User: What chemical problem does this site on an Oscillospiraceae methyltransferase pose for an antibody Fv?

Target, possibly a single domain: MHEESRDKIFVELFFPAGEKIYEARLPLDLRIHEITLLLSKLMEEIVPGSYKARGPAVLCDRKSGSIFSGVKTPRELGWKNGIQLLLL

Starting Fv: VH: QVQLQESGPGLVKPSETLSLTCAVSGYSIGLFAYLGWIRQPPGKGLEWIGSIMYSGKTNYNPSLKSRVTISVDTSKNQFSLKLSSVTAADTAVYYCAGEDFLIPGLYNWGQGTLVTVSS VL: QSVLTQPPSVSAAPGQKVTISCSGSSSNIGSDEVSWYQQLPGTAPKLLIYDNSKRPSGIPDRFSGSKSGTSATLGITGLQTGDEADYYCGTLDTSNRWVFGGGTKLEIK

The two are predicted to dock like this:
Amino acid sequence: MHEESRDKIFVELFFPAGEKIYEARLPLDLRIHEITLLLSKLMEEIVPGSYKARGPAVLCDRKSGSIFSGVKTPRELGWKNGIQLLLL
Amino acid sequence: QVQLQESGPGLVKPSETLSLTCAVSGYSIGLFAYLGWIRQPPGKGLEWIGSIMYSGKTNYNPSLKSRVTISVDTSKNQFSLKLSSVTAADTAVYYCAGEDFLIPGLYNWGQGTLVTVSS
Amino acid sequence: QSVLTQPPSVSAAPGQKVTISCSGSSSNIGSDEVSWYQQLPGTAPKLLIYDNSKRPSGIPDRFSGSKSGTSATLGITGLQTGDEADYYCGTLDTSNRWVFGGGTKLEIK
């Protein structure tokens, strides 16, 4: 397991067009809507066409399926290292 | 393939401003968590000059901070360094480097460019 | 002086093992992940280890890293002449400033 950083969190990222799990270090104090946009742009670089033709991307807890509130931060939501995210 | 490339004058006169540009190709500059400038005097170690975060916040080496400006031009996919009032002590190889959100640490480095400060 | 302390040099024969230490403080290594960089003569630094112990694609498993408290260690086994280089540790401090070790020259004798 990764050691917890004061300003960053390790996450595992799943997205439907992807063939593998991606690991990322995300800022704990960036709001979810900002993270979601960043991740959708990042995945578009990896798999062109994955997010361009759709409406806004949605970030979910992969285990529960719950959608994260866009106005909250990972710190406010209590994310822990290794959280599994699903980017729709 | 992601590439970073430094450009700028290789010779700068004392008291003038050193100005370098780092061009990023194969990757959007907005996807870097940190973009930084690092220098290495001949025969010596790495010295971090400063960085600009994805949020636009800058951090500078305290020993240089009054002389350093780092900025980003997203429309050109470039970022830059200005170091004012240079002396011979600023002669070094200058590198640009970046940390993205997928691979922490400075994974992407330019080739480096030597800047000599001489009259 | 560099913020992070490394030995100035280490040496070993081909096929042997070395470790390179990196000593910091609670405000840097104690609070963030360590990365290691290899700089071959005349080239830019190259990321060798990130997140204390992970290898980027293309880095062989004979390179390893670890962190304990305020110190980090780079391990290299099966030494080859091509490993002769300068090695730097680096991390972010609590003010989001990059800090580097002074570098360790590895000589293969």

Expert: The site mixes oily helical side chains with a strand and loops rich in both charges, so a binder must cover nonpolar surface without stranding charged groups. At the start, heavy-chain loops touch target Pro27, Leu38 and Leu42, while light-chain residues pair with Glu3, Lys8, Glu23 and Arg25. Numbering runs sequentially along each chain. All structures and outcomes here are predictions, and real binding may differ.

User: With that design as the template, what does heavy p.Leu31Val do?

Expert: It underperforms in silico. Leu31, in CDR-H1, rests on target Lys41, Leu42 and Glu45, whereas the variant has no reliable placement. Valine is shorter and may not reach that helix.

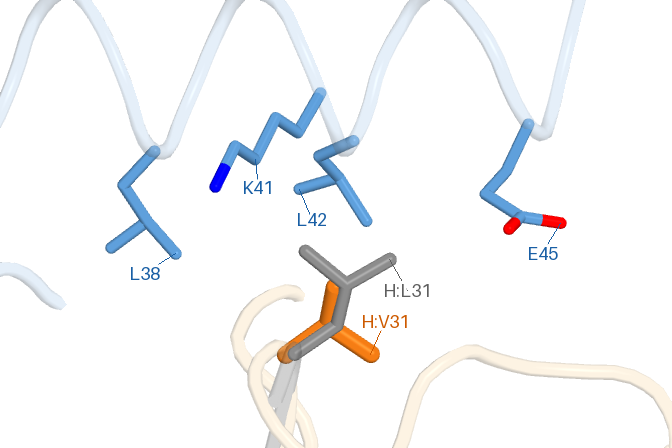
Heavy p.Leu31Val laid onto the template's pose near target Lys41, Leu42 and Glu45, with the old side chain gray, the new orange and the target blue. Each close-up shows one of several predicted models, with close polar atoms joined by dashes; the text follows the consensus of the predictions, so the two can differ.

User: What about heavy p.Phe101Tyr + p.Leu102Phe, in CDR-H3?

Expert: The pair strongly outperforms the template in silico and takes its place. Tyr101 keeps the backbone hydrogen bond to target Arg25 and the packing on Pro27 and Leu38, and adds Leu42. Where Leu102 touches only target Leu42, Phe102 also reaches Ala24, Met43 and Ile46. The ring plausibly fills a nonpolar space between strand and helix, though neither replacement is isolated.

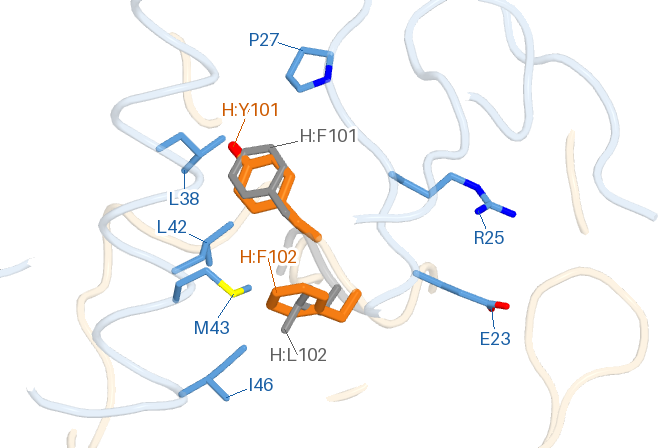
Heavy p.Phe101Tyr + p.Leu102Phe with target Arg25, Pro27, Leu38, Leu42, Met43 and Ile46.

User: And heavy p.Phe102Ile?

Expert: In silico it underperforms by a wide margin. Isoleucine retains target Leu42 but loses Ala24, Met43 and Ile46. Being hydrophobic is apparently insufficient here without the ring's reach and breadth.

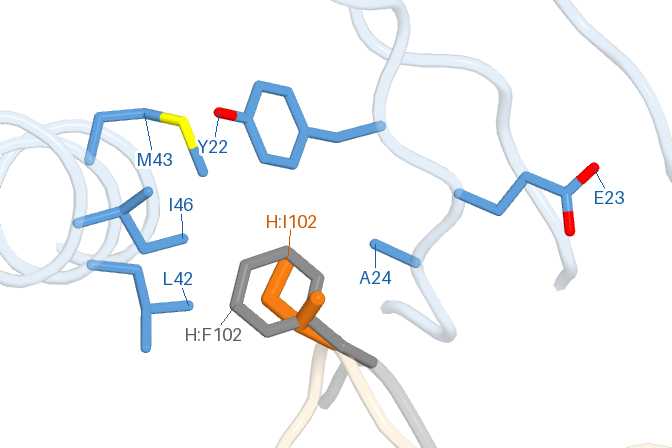
Heavy p.Phe102Ile beside target Ala24, Leu42, Met43 and Ile46.

User: How does heavy p.Tyr27Asp + p.Ser28Gly + p.Phe102Ile with light p.Asp51Glu fare?

Expert: It underperforms badly in silico, with no dependable pose. In the template, heavy Tyr27 lies against target Glu45, Ser28 grazes it, and light Asp51 pairs with Arg25. Asp27 might repel Glu45, but Ile102 is already costly alone, so the other replacements cannot be judged.

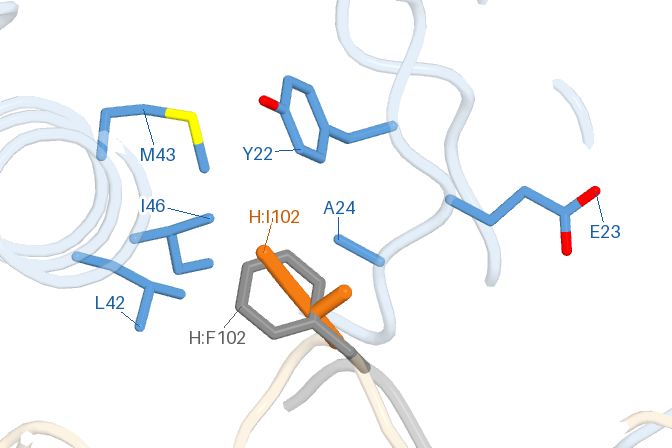
Heavy p.Phe102Ile from this step, near target Ala24, Leu42, Met43 and Ile46.

User: What follows from heavy p.Leu31Phe + p.Phe102Tyr with light p.Ser95Val + p.Asn96Thr?

Expert: This set greatly underperforms in silico, and its placement is uncertain. It alters the helix packing of heavy Leu31 and Phe102 and removes light Asn96, which hydrogen-bonds to target Asp7; Ser95 has no stable contact. Burying a hydroxyl at heavy 102 could be costly, but that cause is not isolated.

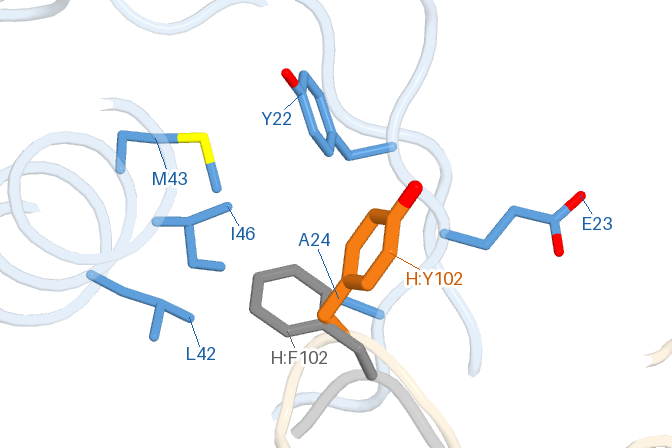
Heavy p.Phe102Tyr from this step, near target Ala24, Leu42, Met43 and Ile46.

User: And light p.Ser95Gln alone?

Expert: It roughly matches the template in silico and is not kept. Neither side chain at this CDR-L3 position holds onto the target. Light Lys54 loses a hydrogen bond to target His2, at no evident cost.

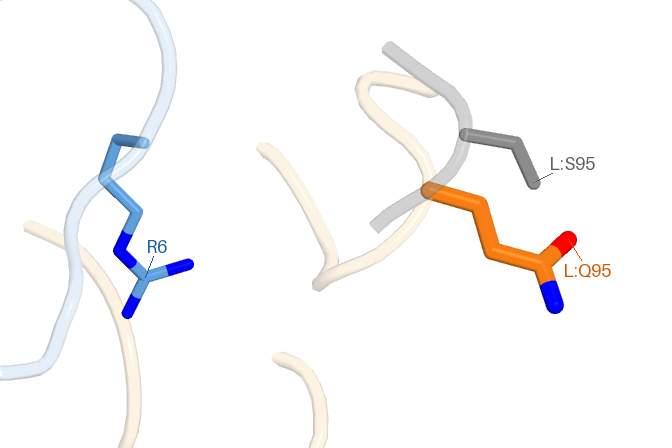
Light p.Ser95Gln near target Arg6.

User: What about heavy p.Phe102Asn with light p.Thr94Tyr?

Expert: The variant underperforms severely in silico and yields no trustworthy pose. Light Thr94 has no regular contact to lose, so suspicion falls on heavy Asn102, a small polar amide replacing the ring against target Leu42, Met43 and Ile46.

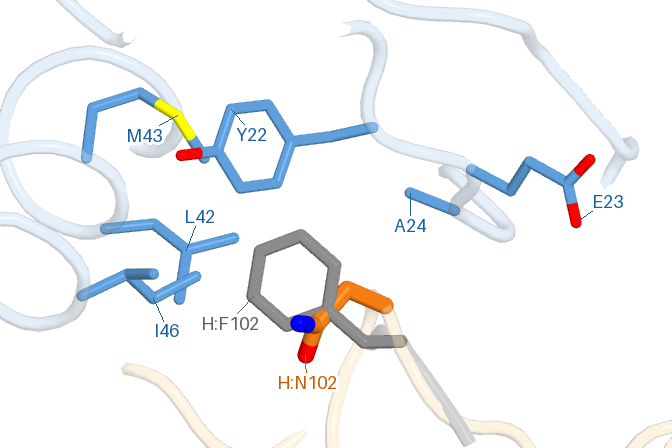
Heavy p.Phe102Asn from this step, near target Leu42, Met43 and Ile46.

User: How does heavy p.Phe32Asp with light p.Thr94Ser do?

Expert: It markedly underperforms in silico, without a settled pose. Neither original residue consistently touches the target, so contacts do not explain this. Heavy Phe32 might support the shape of CDR-H1.

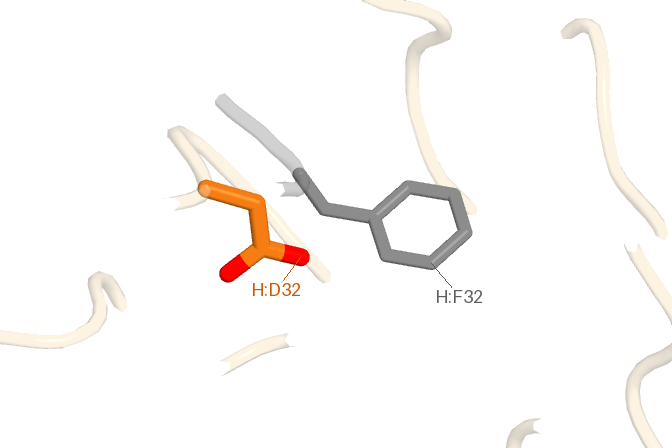
Heavy p.Phe32Asp laid onto the template's pose, with no target residue close enough to draw.

User: And light p.Glu33Arg + p.Thr94Trp?

Expert: The pair comes out about level in silico, so the template stays. Light Glu33 now sits near the like-charged target Glu3; Arg33 instead pairs with Glu23 and touches Phe10, but approaches positive Arg25. Trp94, unlike threonine, meets target His2 and makes a backbone hydrogen bond with Ser5. Elsewhere, heavy Tyr34 gains target Asp7 and Lys8, light Asp32 pairs with Arg25, and heavy Tyr54 leaves Pro27. Gains and losses may cancel.

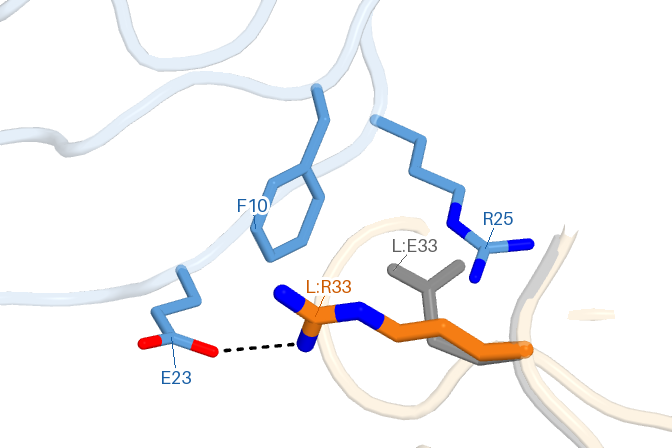
Light p.Glu33Arg, with the old binder laid onto the new pose, near target Phe10, Glu23 and Arg25.

User: What does heavy p.Tyr54Ser + p.Tyr101Phe + p.Pro104Ile with light p.Leu92Ile do?

Expert: It substantially underperforms in silico. Heavy Tyr54, in CDR-H2, covers target Pro27 and Leu30, which serine only brushes. Heavy Phe101 keeps its predecessor's contacts and adds Leu26, Ile104 still meets Arg25, and light 92 loses a faint touch on Lys8. Salt bridges also rearrange, and heavy Leu31 leaves Glu45. Lost aromatic cover or lost proline rigidity could be responsible.

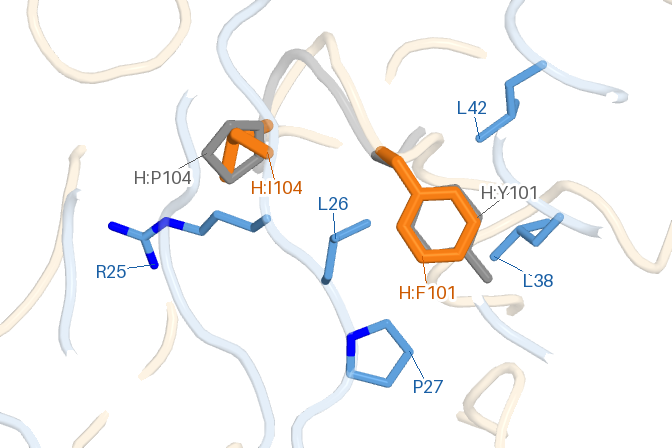
Heavy p.Tyr101Phe + p.Pro104Ile with target Arg25, Leu26, Pro27, Leu38 and Leu42.

User: What about heavy p.Ala33Phe?

Expert: It outperforms by a large margin in silico and becomes the template. Alanine at this CDR-H1 position makes no lasting contact, while phenylalanine lies against target Lys8 and Pro27. Proline's ring and lysine's hydrocarbon stem both suit an aromatic face, which likely outweighs light Lys54 coming near target Arg25.

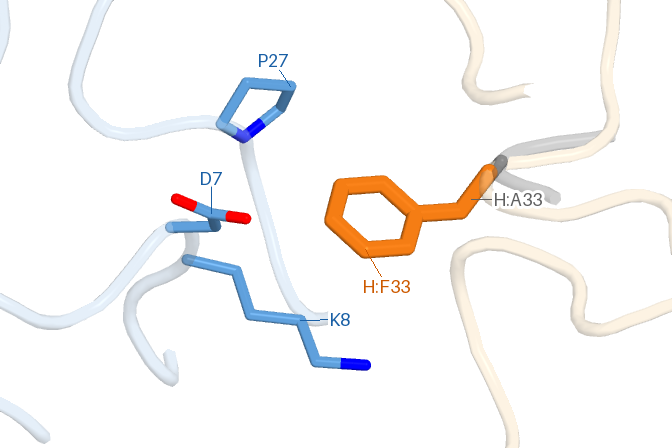
Heavy p.Ala33Phe beside target Asp7, Lys8 and Pro27.

User: And light p.Leu92Glu?

Expert: Performance in silico is essentially unchanged, and the template stands. Neither residue engages the target steadily, so the new charge has no partner. Light Lys54 moves away from target Arg25 without evident benefit.

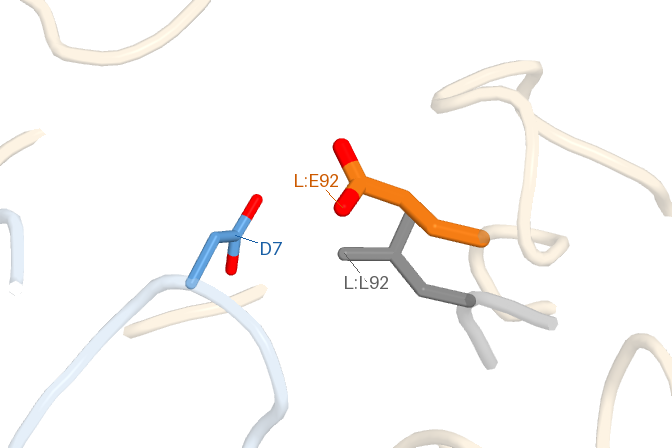
Light p.Leu92Glu near target Asp7.

User: How does heavy p.Phe33Gly fare?

Expert: It underperforms sharply in silico. The packing on target Lys8 and Pro27 disappears, heavy Leu31 leaves Glu45, and heavy Tyr54 leaves Pro27. Heavy Tyr34 picks up Asp7 and Lys8, evidently too little to compensate. Glycine may also loosen the loop.

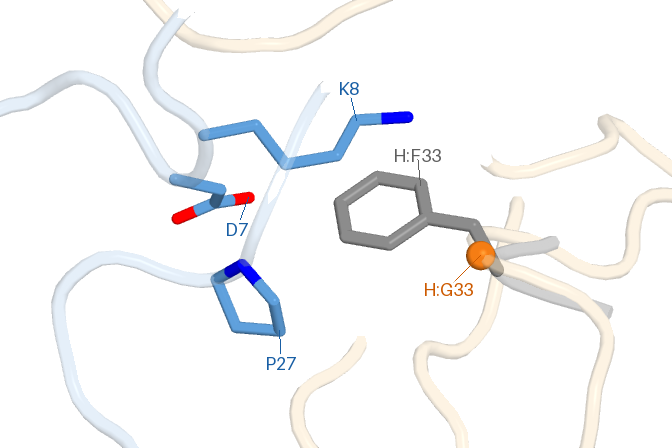
Heavy p.Phe33Gly beside target Asp7, Lys8 and Pro27.

User: What about heavy p.Leu31Lys + p.Phe33Asp + p.Tyr101Ile with light p.Asp51Ser?

Expert: In silico the set falls far short, underperforming the template, and the pose shifts. Heavy Lys31 abandons target Lys41, Leu42 and Glu45 for Leu30 and a salt bridge to Glu34. Asp33 loses the ring's contacts. Ile101 keeps the backbone bond and Leu42 but loses Pro27 and Leu38, and light Ser51 cannot form a salt bridge with Arg25. New contacts from heavy Phe32 and Lys57 seem unable to offset so much.

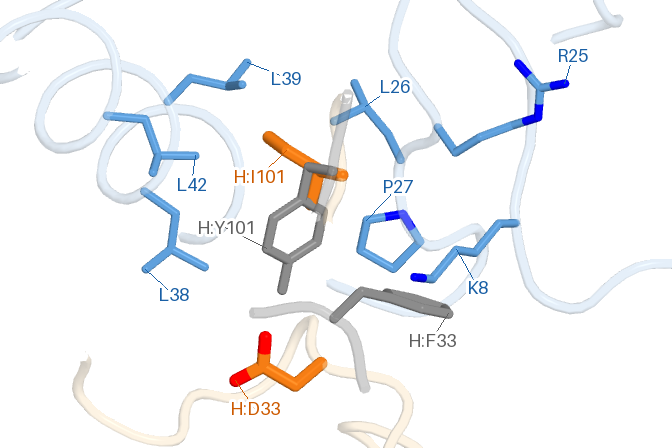
Heavy p.Tyr101Ile + p.Phe33Asp with target Lys8, Arg25, Pro27, Leu38 and Leu42.

User: And heavy p.Phe102Asn + p.Pro104Ile?

Expert: This pair underperforms considerably in silico. Asn102 merely lies against target Arg25, giving up a backbone hydrogen bond and the whole nonpolar cluster. Ile104 leaves Arg25 and skims Ile46. Heavy Ile103 moves onto Ala24 and Leu42, suggesting a rearranged loop that replaces the ring poorly.

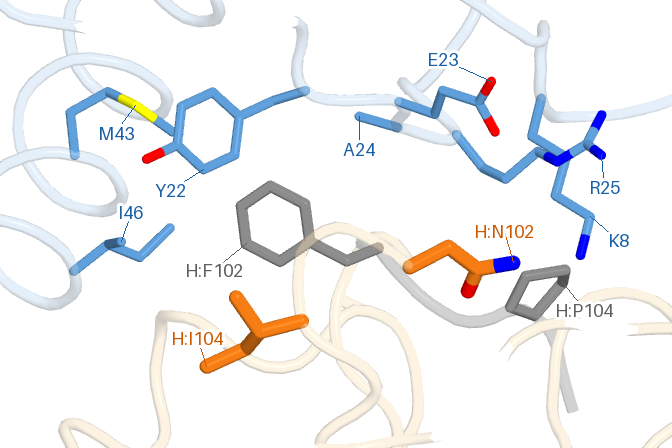
Heavy p.Phe102Asn + p.Pro104Ile with target Ala24, Arg25, Met43 and Ile46.

User: What does heavy p.Gly30Asp + p.Phe32Tyr + p.Phe33Ala + p.Ser55Phe do?

Expert: It outperforms the template in silico and is carried forward. Asp30 forms a salt bridge with target Lys41, and Phe55 covers Pro27 and Leu30, both from previously idle positions. Tyr32, like Phe32, stays out of steady contact. Ala33 only grazes Lys8 and heavy Tyr54 leaves Pro27, but heavy Tyr34 gains Asp7 and Lys8. Phe55 may take over the Pro27 cover from Phe33, although no single replacement can be credited.

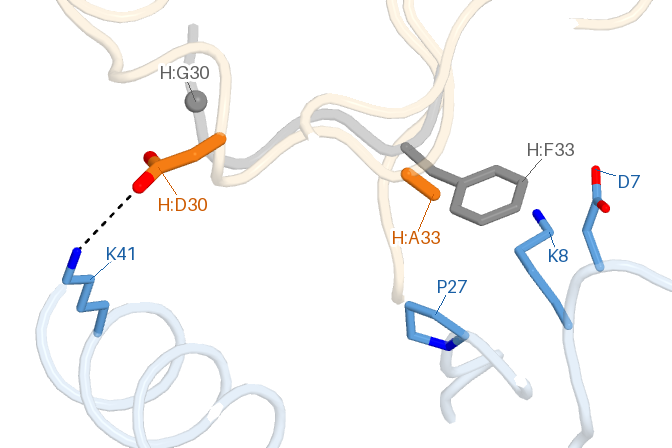
Heavy p.Phe33Ala + p.Gly30Asp with target Asp7, Lys8, Pro27 and Lys41.

User: How about heavy p.Tyr34Asp + p.Glu99Asp with light p.Asp32Glu + p.Ser95Tyr?

Expert: The combination strongly underperforms in silico. Heavy Asp34 trades tyrosine's packing and its hydrogen bond to target Asp7 for a salt bridge to Lys8, while the shorter Asp99 loses its own bridge to that lysine. Light Glu32 keeps the pairing with Arg6, Tyr95 just skims His2 and Ser5, and heavy Tyr101 leaves Leu26. Relocating a salt bridge at the expense of packing is probably a poor exchange.

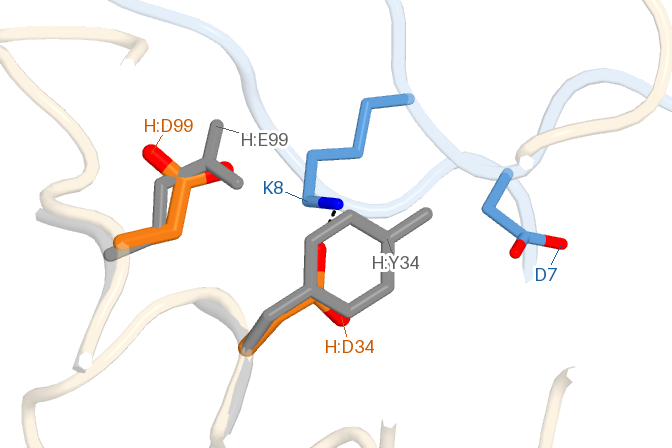
Heavy p.Tyr34Asp + p.Glu99Asp beside target Asp7 and Lys8.

User: And heavy p.Tyr27Ala + p.Lys57Thr + p.Phe102Leu with light p.Asn96Asp?

Expert: It underperforms dramatically in silico, leaving no credible pose. The replacements remove heavy Tyr27 from target Glu45, the charge that heavy Lys57 offers Asp7, and the Phe102 ring, which now also reaches Tyr22. Light Asn96 hydrogen-bonds to the backbone of target Ser5 and Asp7, and aspartate there could repel Asp7. Any of these might contribute.

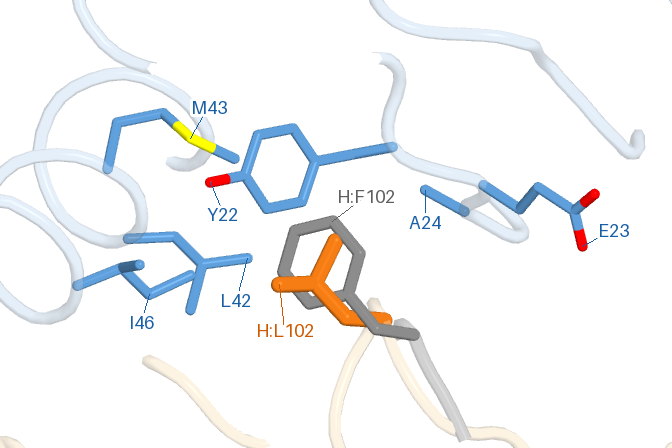
Heavy p.Phe102Leu from this step, near target Tyr22, Ala24, Leu42, Met43 and Ile46.

User: Which design is best overall?

Expert: The one carrying heavy p.Gly30Asp + p.Phe32Tyr + p.Ser55Phe + p.Phe101Tyr + p.Leu102Phe, with Ala33 restored and the light chain unchanged. It far outperforms the start in silico, and its interface is predicted with confidence.

Final Fv: VH: QVQLQESGPGLVKPSETLSLTCAVSGYSIDLYAYLGWIRQPPGKGLEWIGSIMYFGKTNYNPSLKSRVTISVDTSKNQFSLKLSSVTAADTAVYYCAGEDYFIPGLYNWGQGTLVTVSS VL: QSVLTQPPSVSAAPGQKVTISCSGSSSNIGSDEVSWYQQLPGTAPKLLIYDNSKRPSGIPDRFSGSKSGTSATLGITGLQTGDEADYYCGTLDTSNRWVFGGGTKLEIK

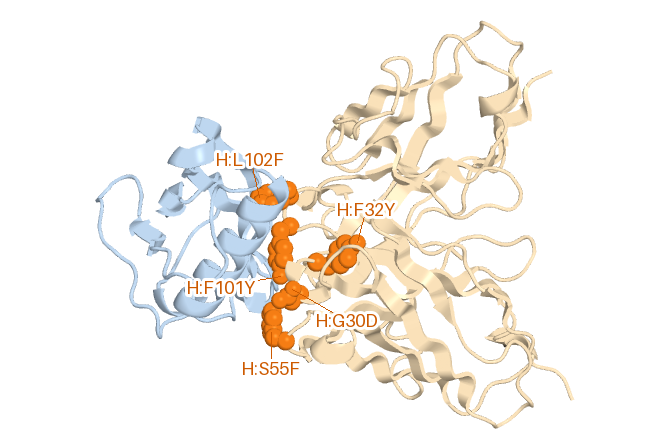
The whole final complex, with the target pale blue, the binder pale orange and side chains that differ from the start as orange spheres.

User: What does this target want from a binder?

Expert: The predictions favor a nonpolar, largely aromatic core. Heavy 102 suits phenylalanine, spanning target Tyr22, Ala24, Leu42, Met43 and Ile46. Heavy 101 suits a ring over Pro27, Leu38 and Leu42, with its backbone bonded to Arg25. Leucine fits heavy 31 against the helix, and further aromatic cover of Pro27 is favored, from heavy 33 or apparently 55.

Around that core, the best model pairs heavy Asp30 with target Lys41, heavy Glu99 with Lys8, light Asp32 with Arg6, light Glu33 and Asp51 with Arg25, and light Lys54 with Glu23. Heavy Tyr34, Lys57 and Asn59 and light Asn96 surround target Asp7. These partners are less certain individually, since none is tested alone.

The predictions disfavor smaller or polar side chains at heavy 102, valine at heavy 31, glycine at heavy 33, and combinations that trade aromatic packing for charge. The single replacements at light 92 and 95, which lack steady contact, make little difference.